Refining a minibinder against Sulfurimonas thioredoxin

A tryptophan just ahead of the active-site cysteines is the landmark of this site on thioredoxin from Sulfurimonas sp. Here a 70-residue minibinder against that site was mutated in rounds, each starting from the best design so far. All structures and effects on binding described below were computed, and none was measured.

Target sequence: MNLLYKVSAVKNNLLKALLILGLFTTLTLQAKPKLMTSLTPLKVAIDAPKLYLEDDDEEMVDIKQFKGKVTIVNFWATWCPPCTREMGSLDNLYRTYKDKGLVLLAVNVGETSDAVFDFASLMTPELITPILYDKDSKAMEAWGAIGLPSTYVINKKGKIVYKAVGGRDFNDEKISKVIEALLNE

Starting binder: MPISFSNPNFQVPPPRREGLLELASKDPDARALLLAAQENPGDSEKFIELMQKLYELYLERRRREEEEEQ

Backbone model:
């Protein structure tokens, strides 16, 4: 009597443990969504809209300062999972090409510098990406960005020539080839 | 079922997201675009095309509302 009860109780607890482990294993094996690996060329290059925003030092930055340079404008927020998934590769792209004249402006949408500081403290390696603050989201709207992340690539003449709506793996060779071509124009 | 929007590769900011969902609740063309976009989460180009059309309707509606308030 007691032996049959003990065997049955062990089987029930083992089955529950296997179900819980299976649930945890399924949850831990859930793959991250795959990021896209290319930029969309614009059919017609258009003038980049105005961008005049504060940086982390509360200094005003005007995109016109960078005419003559290839510039990437990226709209993002800390609560945006695809933004955080792409940020490391975007920062890597900047590290690779900044000494060749690439400008990167990571425009934070609707947040404060404190929120961004909290997010940045969790990144490894520490981001060197310049951050601008679109606190009222008016720059995002003026650029026609539907949502986040949205990335615009501006040539040396100040025209948008590529865009990306949604997350990207900026480590992809297709993207670096575009940037290199623009830098060599 | 309530109309909702979710895409793991793309996020609409909360004030704008609510406006797009409200538009879809009132405008059959906007609803059709939103539902069609949601059927293409793995086809980022088709999803983006449909969302662009939806956003253009949203901007047109806002422009009309601003004119009526004047």
């Amino acid at each position: 009597m007691n032996l049959l009860y003990k065997v049955s109780a062990v089987k029930n607890n083992l089955l529950k443990a296997l179900l819980i482990l299976g649930l945890f294993t399924t949850l831990t094996l859930q793959a991250k969504p795959k990021l896209m690996t290319s930029l969309t060329p614009l059919k017609v290059a258009i003038d980049a809209p105005k961008l005049y925003l504060e940086d982390d030092d509360e200094e005003m930055v005007d995109i016109k300062q960078f005419k003559g340079k290839v510039t990437i404008v990226n709209f993002w927020a800390t609560w945006c999972p695809p933004c955080t998934r792409e940020m490391g590769s975007l920062d890597n792209l900047y590290r690779t090409y900044k000494d060749k004249g690439l400008v990167l402006l990571a425009v934070n949408v609707g947040e404060t510098s404190d929120a961004v500081f909290d997010f940045a403290s969790l990144m490894t390696p520490e981001l060197i990406t310049p951050i601008l603050y679109d606190k009222d989201s008016k720059a995002m709207e003026a650029w026609g960005a539907i949502g986040l992340p949205s990335t615009y690539v501006i040539n040396k003449k100040g025209k948008i020539v590529y865009k990306a709506v949604g997350g990207r793996d900026f480590n992809d060779e297709k993207i670096s080839k575009v940037i290199e071509a623009l830098l060599n124009e | 079922m309530p109309i909702s929007f979710s895409n793991p590769n793309f996020q609409v900011p909360p004030p704008r997201r609510e406006g797009l969902l409200e538009l879809a609740s009132k405008d059959p063309d906007a609803r059709a675009l939103l539902l069609a976009a949601q059927e293409n989460p793995g086809d980022s180009e088709k999803f983006i095309e449909l969302m662009q059309k939806l956003y253009e309707l949203y901007l047109e509606r806002r422009r009309r509302e601003e004119e009526e308030e004047q």

In the starting model, a binder loop spanning Pro8 to Pro13 ran past the tryptophan, target Trp79, and made backbone hydrogen bonds with target Gly167 and Leu148. The binder's first helix reached target Trp79, Ala145 and Ile146, while its third helix lay against Ile146 and Val165.

Round 1 tried Q52L in the third helix, and predicted affinity stayed about the same. Gln52 had rested against target Ile146, whereas leucine only grazed it, so the more hydrophobic side chain apparently found little to bury. The starting design was retained.

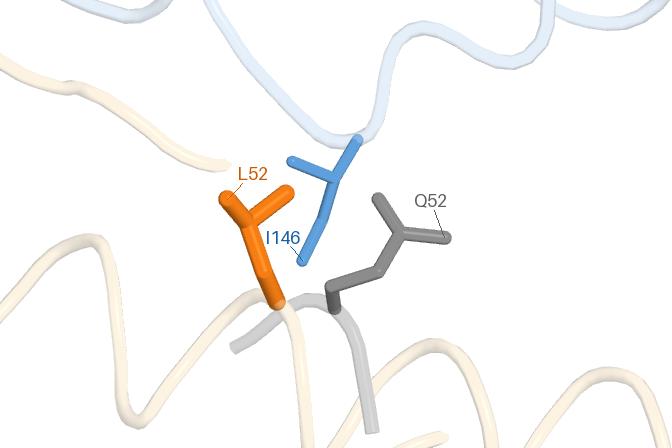
Q52L beside target Ile146, with the old side chain in gray, the new one in orange and the target in blue. These views use one predicted model apiece and draw its polar contacts as dashes; the description keeps to bonds found in a majority of the models.

Round 2 made the loop mutation F10Y, which scored below the starting design. Phe10 had lain against target Ile146, Gly147 and Val165. The variant could not be placed reliably, but a hydroxyl may be costly to bury on this nonpolar patch.

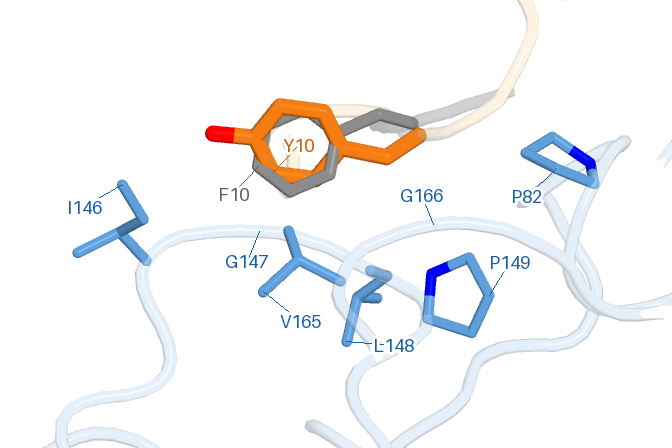
F10Y among target Pro82, Ile146 to Pro149, Val165 and Gly166.

With Q11P in round 3, predicted affinity decreased. Gln11 had touched target Trp79 through Pro82 and shared a backbone hydrogen bond with Leu148. No dependable pose emerged, though proline's rigid ring and missing amide hydrogen could plausibly disturb such backbone pairing.

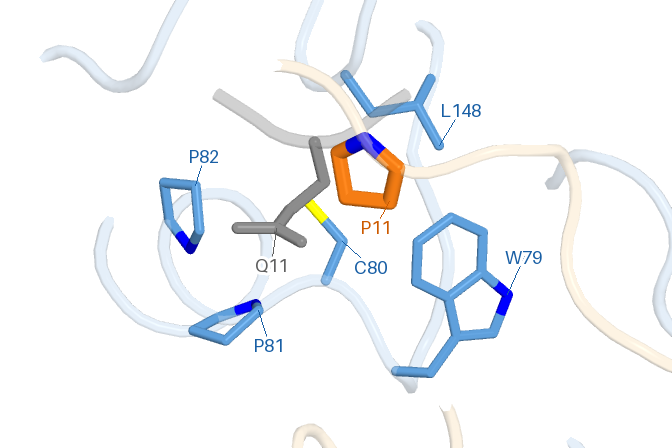
Q11P with target Trp79 to Pro82 and Leu148.

Round 4 combined V12Y and I48P, and the pair scored below the starting design. Val12 in the loop had only brushed the target, while Ile48 in the third helix had met target Val165. Proline tends to disrupt helices and tyrosine needs more room than valine, but the variant's placement was uncertain and either could be responsible.

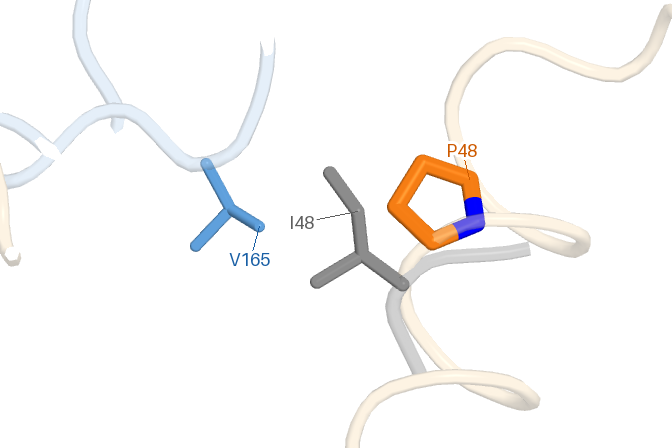
I48P near target Val165, with the variant laid onto the earlier design's pose.

Round 5 paired P8W with S44Y and decreased predicted affinity. Pro8 had leaned on target Pro33, and Ser44 in the third helix had no consistent partner. Without a trustworthy model of the complex, the effects of the two bulky rings remained unexplained.

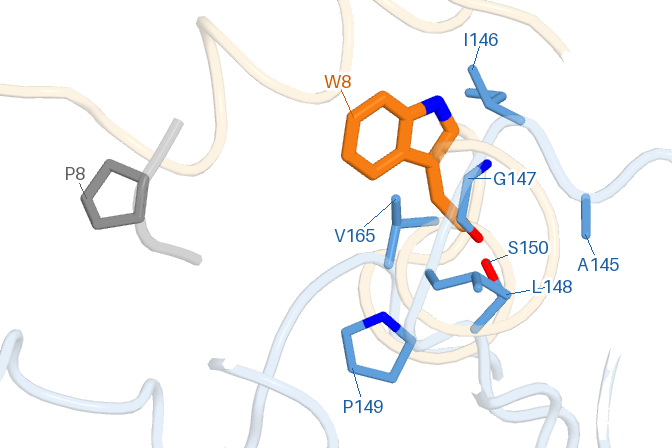
P8W superimposed on the earlier design's pose, with target Ala145 to Ser150 and Val165.

F10M, in round 6, scored below the starting design. Methionine is hydrophobic but flexible, and it lacks the flat ring that had covered target Gly147 and Val165. Its own contacts could not be established.

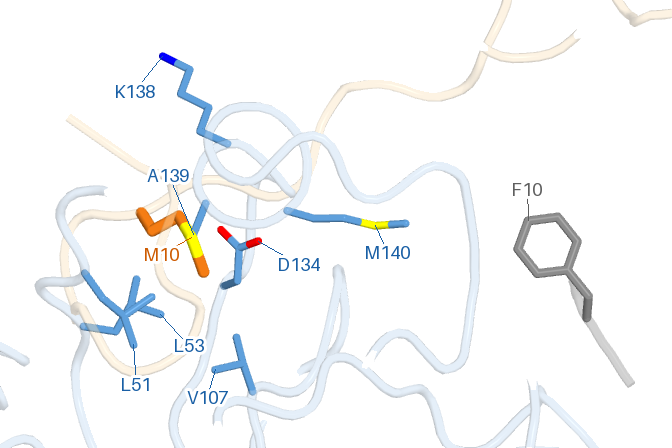
F10M overlaid on the earlier design's pose, with target residues including Val107, Ala139 and Met140.

In round 7 the mutation was F10L, and predicted affinity decreased. This variant also lacked a reliable pose. Taken with tyrosine and methionine, leucine suggested that the patch favored the particular shape of an unsubstituted phenyl ring. The starting design remained the best so far.

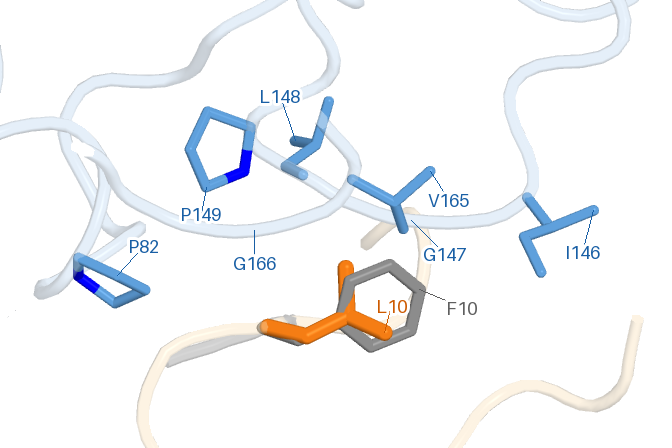
F10L among target Pro82, Ile146 to Pro149, Val165 and Gly166.

Round 8 introduced P8E, which increased predicted affinity and was carried forward. Like proline, Glu8 touched target Pro33 and hydrogen-bonded through its backbone to Arg85. The visible gain was next door, where binder Asn9 now bonded to the backbone of target Lys34 and met Met36. Removing proline may have let the loop settle, and a negative charge may suit the basic surroundings, although no salt bridge appeared.

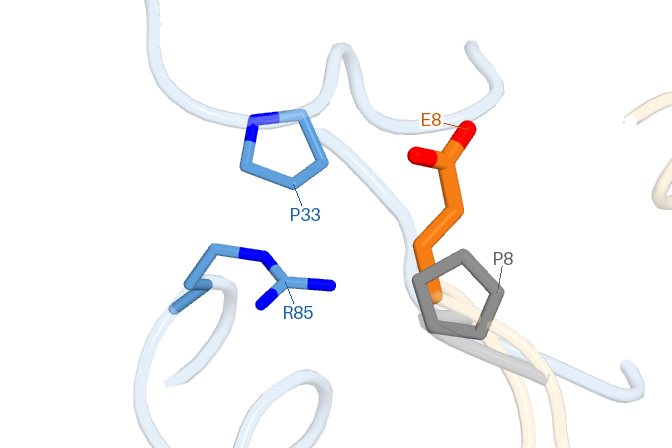
P8E with target Pro33 and Arg85.

Round 9 tested P13M at the loop's other end, and it scored above the best design so far. Pro13 had been touching target Trp79 and Met140. Met13 kept both, reached Leu148 and formed a backbone hydrogen bond with Ile146, probably using the amide hydrogen that proline lacks. Binder Phe10 also gained target Leu148 and Gly166, while Gln11 lost target Cys80 and Arg16 lost its bond to the Ile146 backbone. The mutation was kept.

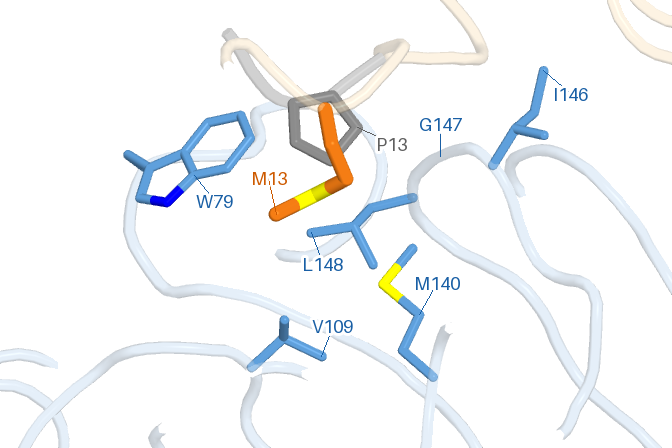
P13M with target Trp79, Val109, Met140 and Ile146 to Leu148.

E8Y and Q52H came together in round 10 and left predicted affinity essentially unchanged. Tyr8 spread over target Pro33, Lys34, Leu35 and Arg85, and binder Asn9 also reached Leu35. Gln52 by now rested on target Val165, and histidine added Ile146. This broader contact brought no net benefit, so neither mutation was adopted.

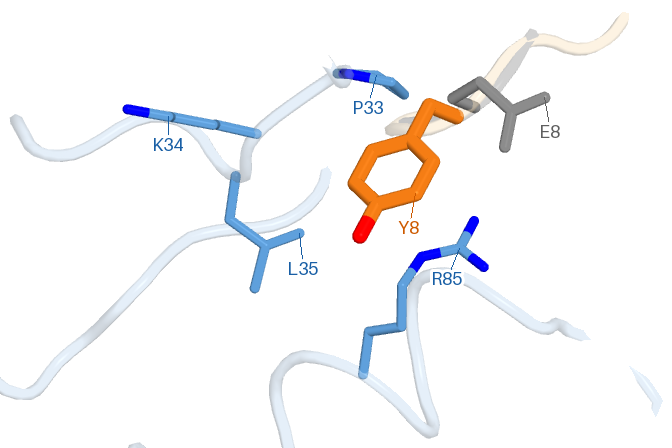
E8Y with target Pro33, Lys34, Leu35 and Arg85.

Round 11 changed the first helix with R16Y and R17Q, and predicted affinity increased. Arg16 had by then been only skimming target Glu141 and Ile146, whereas Tyr16 settled against Ile146, which binder Phe10 gave up. Position 17 had no lasting target contact before or after. An aromatic ring should suit the nonpolar isoleucine, but the mutations were not tested separately, and both went forward.

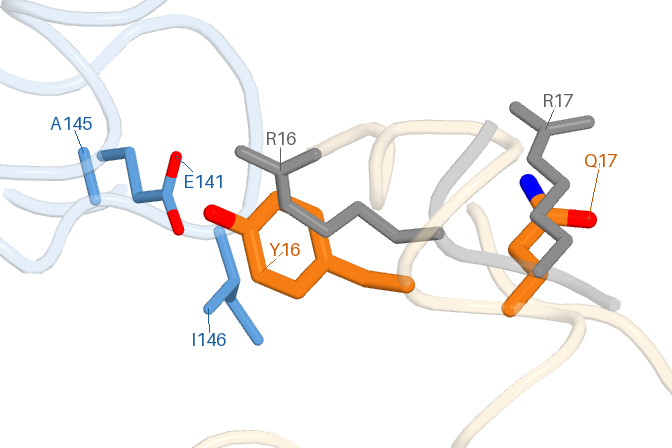
R16Y and R17Q with target Glu141, Ala145 and Ile146.

The loop mutation N9K, in round 12, scored far below the best design so far. Lysine preserved asparagine's hydrogen bonds to target Lys34 and Gly167 and its contact with Met36, and added Leu35. Other contacts appeared too, including a salt bridge from binder Arg62 to target Glu141. These gains did not explain the drop. A positive charge near target Lys34 and Arg85 was one possible cause, and Asn9 stayed.

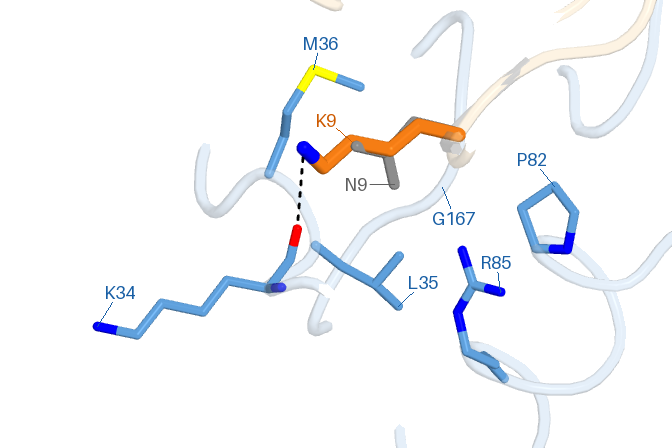
N9K with target Lys34 to Met36, Pro82, Arg85 and Gly167.

Round 13 tried Q11I, and predicted affinity increased. At this stage Gln11 offered only its backbone hydrogen bond with target Leu148. Isoleucine held that bond and nestled against target Trp79, Cys80 and Pro82, its compact hydrocarbon branches probably matching this nonpolar surface better than a polar amide did. This became the best design so far.

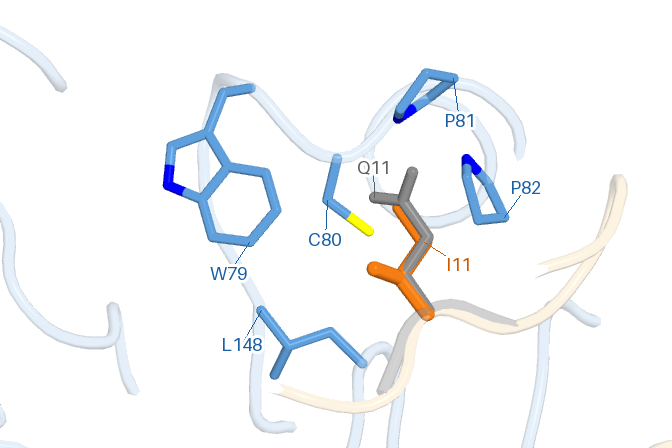
Q11I with target Trp79 to Pro82 and Leu148.

In round 14, I11R with S44W scored below that design. Arg11 retained target Trp79 and the Leu148 bond but exchanged Cys80 and Pro82 for Pro81. Ser44 had come to touch target Met36, whereas tryptophan met Lys34, and binder Glu8 lost target Pro33. Either mutation could have spoiled the fit, and both were discarded.

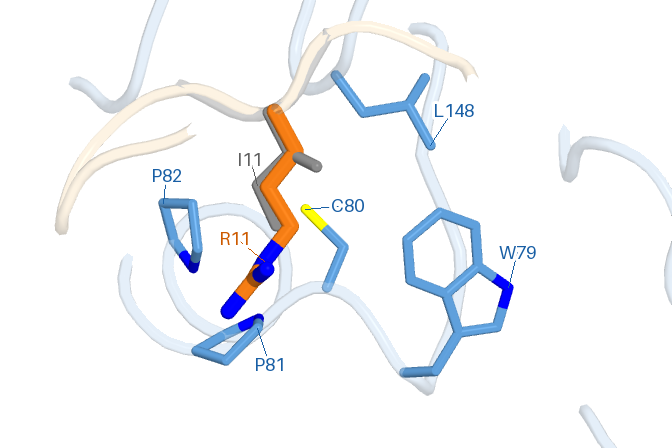
I11R with target Trp79 to Pro82 and Leu148.

Round 15 made F10E, and predicted affinity decreased sharply. Phe10 had been seated on target Gly147, Leu148, Val165 and Gly166. The variant had no reliable placement, but replacing the ring with a carboxylate would be expected both to remove packing and to put a charge where it is poorly solvated.

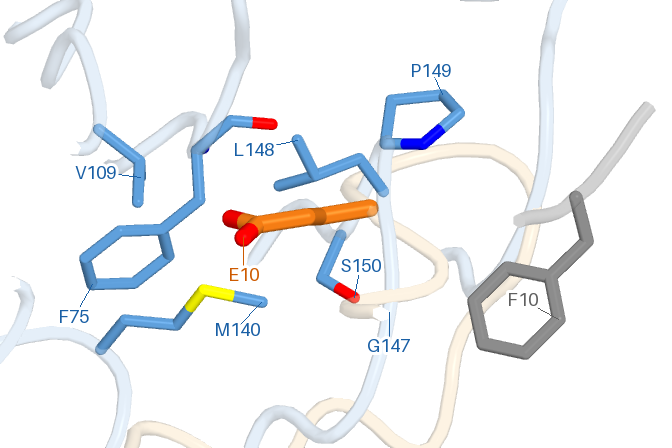
F10E laid onto the earlier design's pose, with target residues including Met140 and Gly147 to Ser150.

I11A and I48S, combined in round 16, scored far below the best design so far. Ala11 kept the backbone bond to target Leu148 but no longer reached Trp79, Cys80 or Pro82. Ser48 traded isoleucine's packing against target Met36 and Val165 for a hydrogen bond to the Val165 backbone. Lost hydrophobic contact was the likely cause, though each position's share was unknown. Both isoleucines stayed.

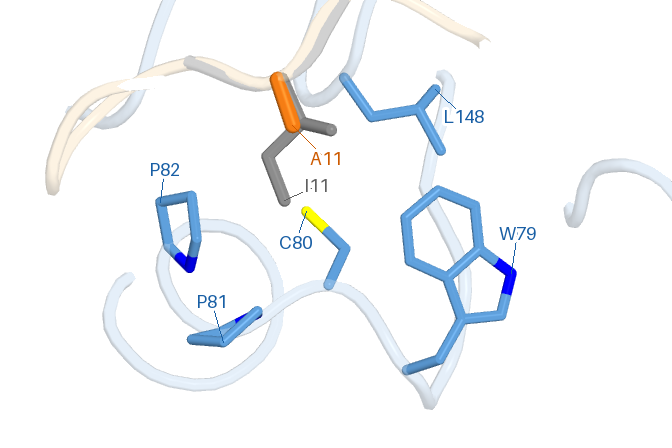
I11A with target Trp79 to Pro82 and Leu148.

Round 17 returned to Q52L, which increased predicted affinity and was kept. Glutamine and leucine both lay against target Val165, for which leucine is plausibly the better nonpolar partner. The same mutation had been neutral in round 1, when position 52 met target Ile146, suggesting that the intervening mutations had changed its setting.

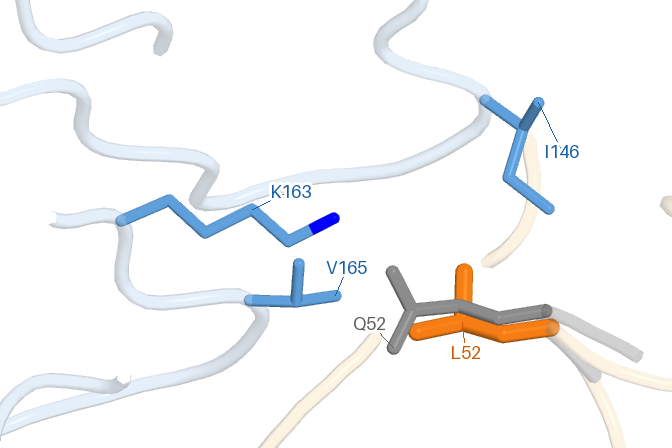
Q52L with target Ile146, Lys163 and Val165.

That design was the best overall. It carried P8E, Q11I, P13M, R16Y, R17Q and Q52L, scored far above the start and had a confidently predicted interface.

Final binder: MPISFSNENFIVMPPYQEGLLELASKDPDARALLLAAQENPGDSEKFIELMLKLYELYLERRRREEEEEQ

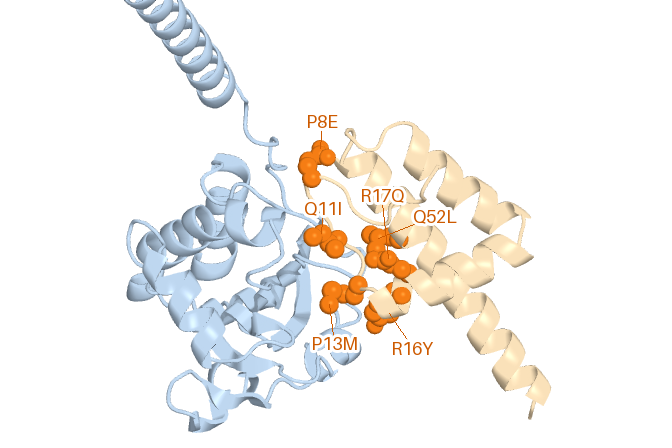
The final complex, with the target in pale blue, the binder in pale orange and side chains that differ from the start as orange spheres.

Against this target, the predictions favored a binder loop whose backbone paired with target Gly167, Leu148 and Ile146. Along it, they preferred phenylalanine at position 10 over target Gly147 and Val165, isoleucine at 11 against Trp79, Cys80 and Pro82, and methionine at 13 against Trp79, Met140 and Leu148. Glutamate at 8 and asparagine at 9 suited the edge near target Lys34 and Arg85. In the favored helices, binder Ile48 and Leu52 covered target Val165, while Tyr55 and Tyr16, the latter tested only alongside Gln17, covered target Ile146.

The predictions argued against replacing Phe10, especially with an acidic residue, against lysine at 9 and against proline at 8, 11 or 13. They also disfavored shrinking positions 11 and 48 together. Extra contacts alone were a poor guide: the favored design combined backbone pairing with nonpolar side chains that fitted their part of the surface.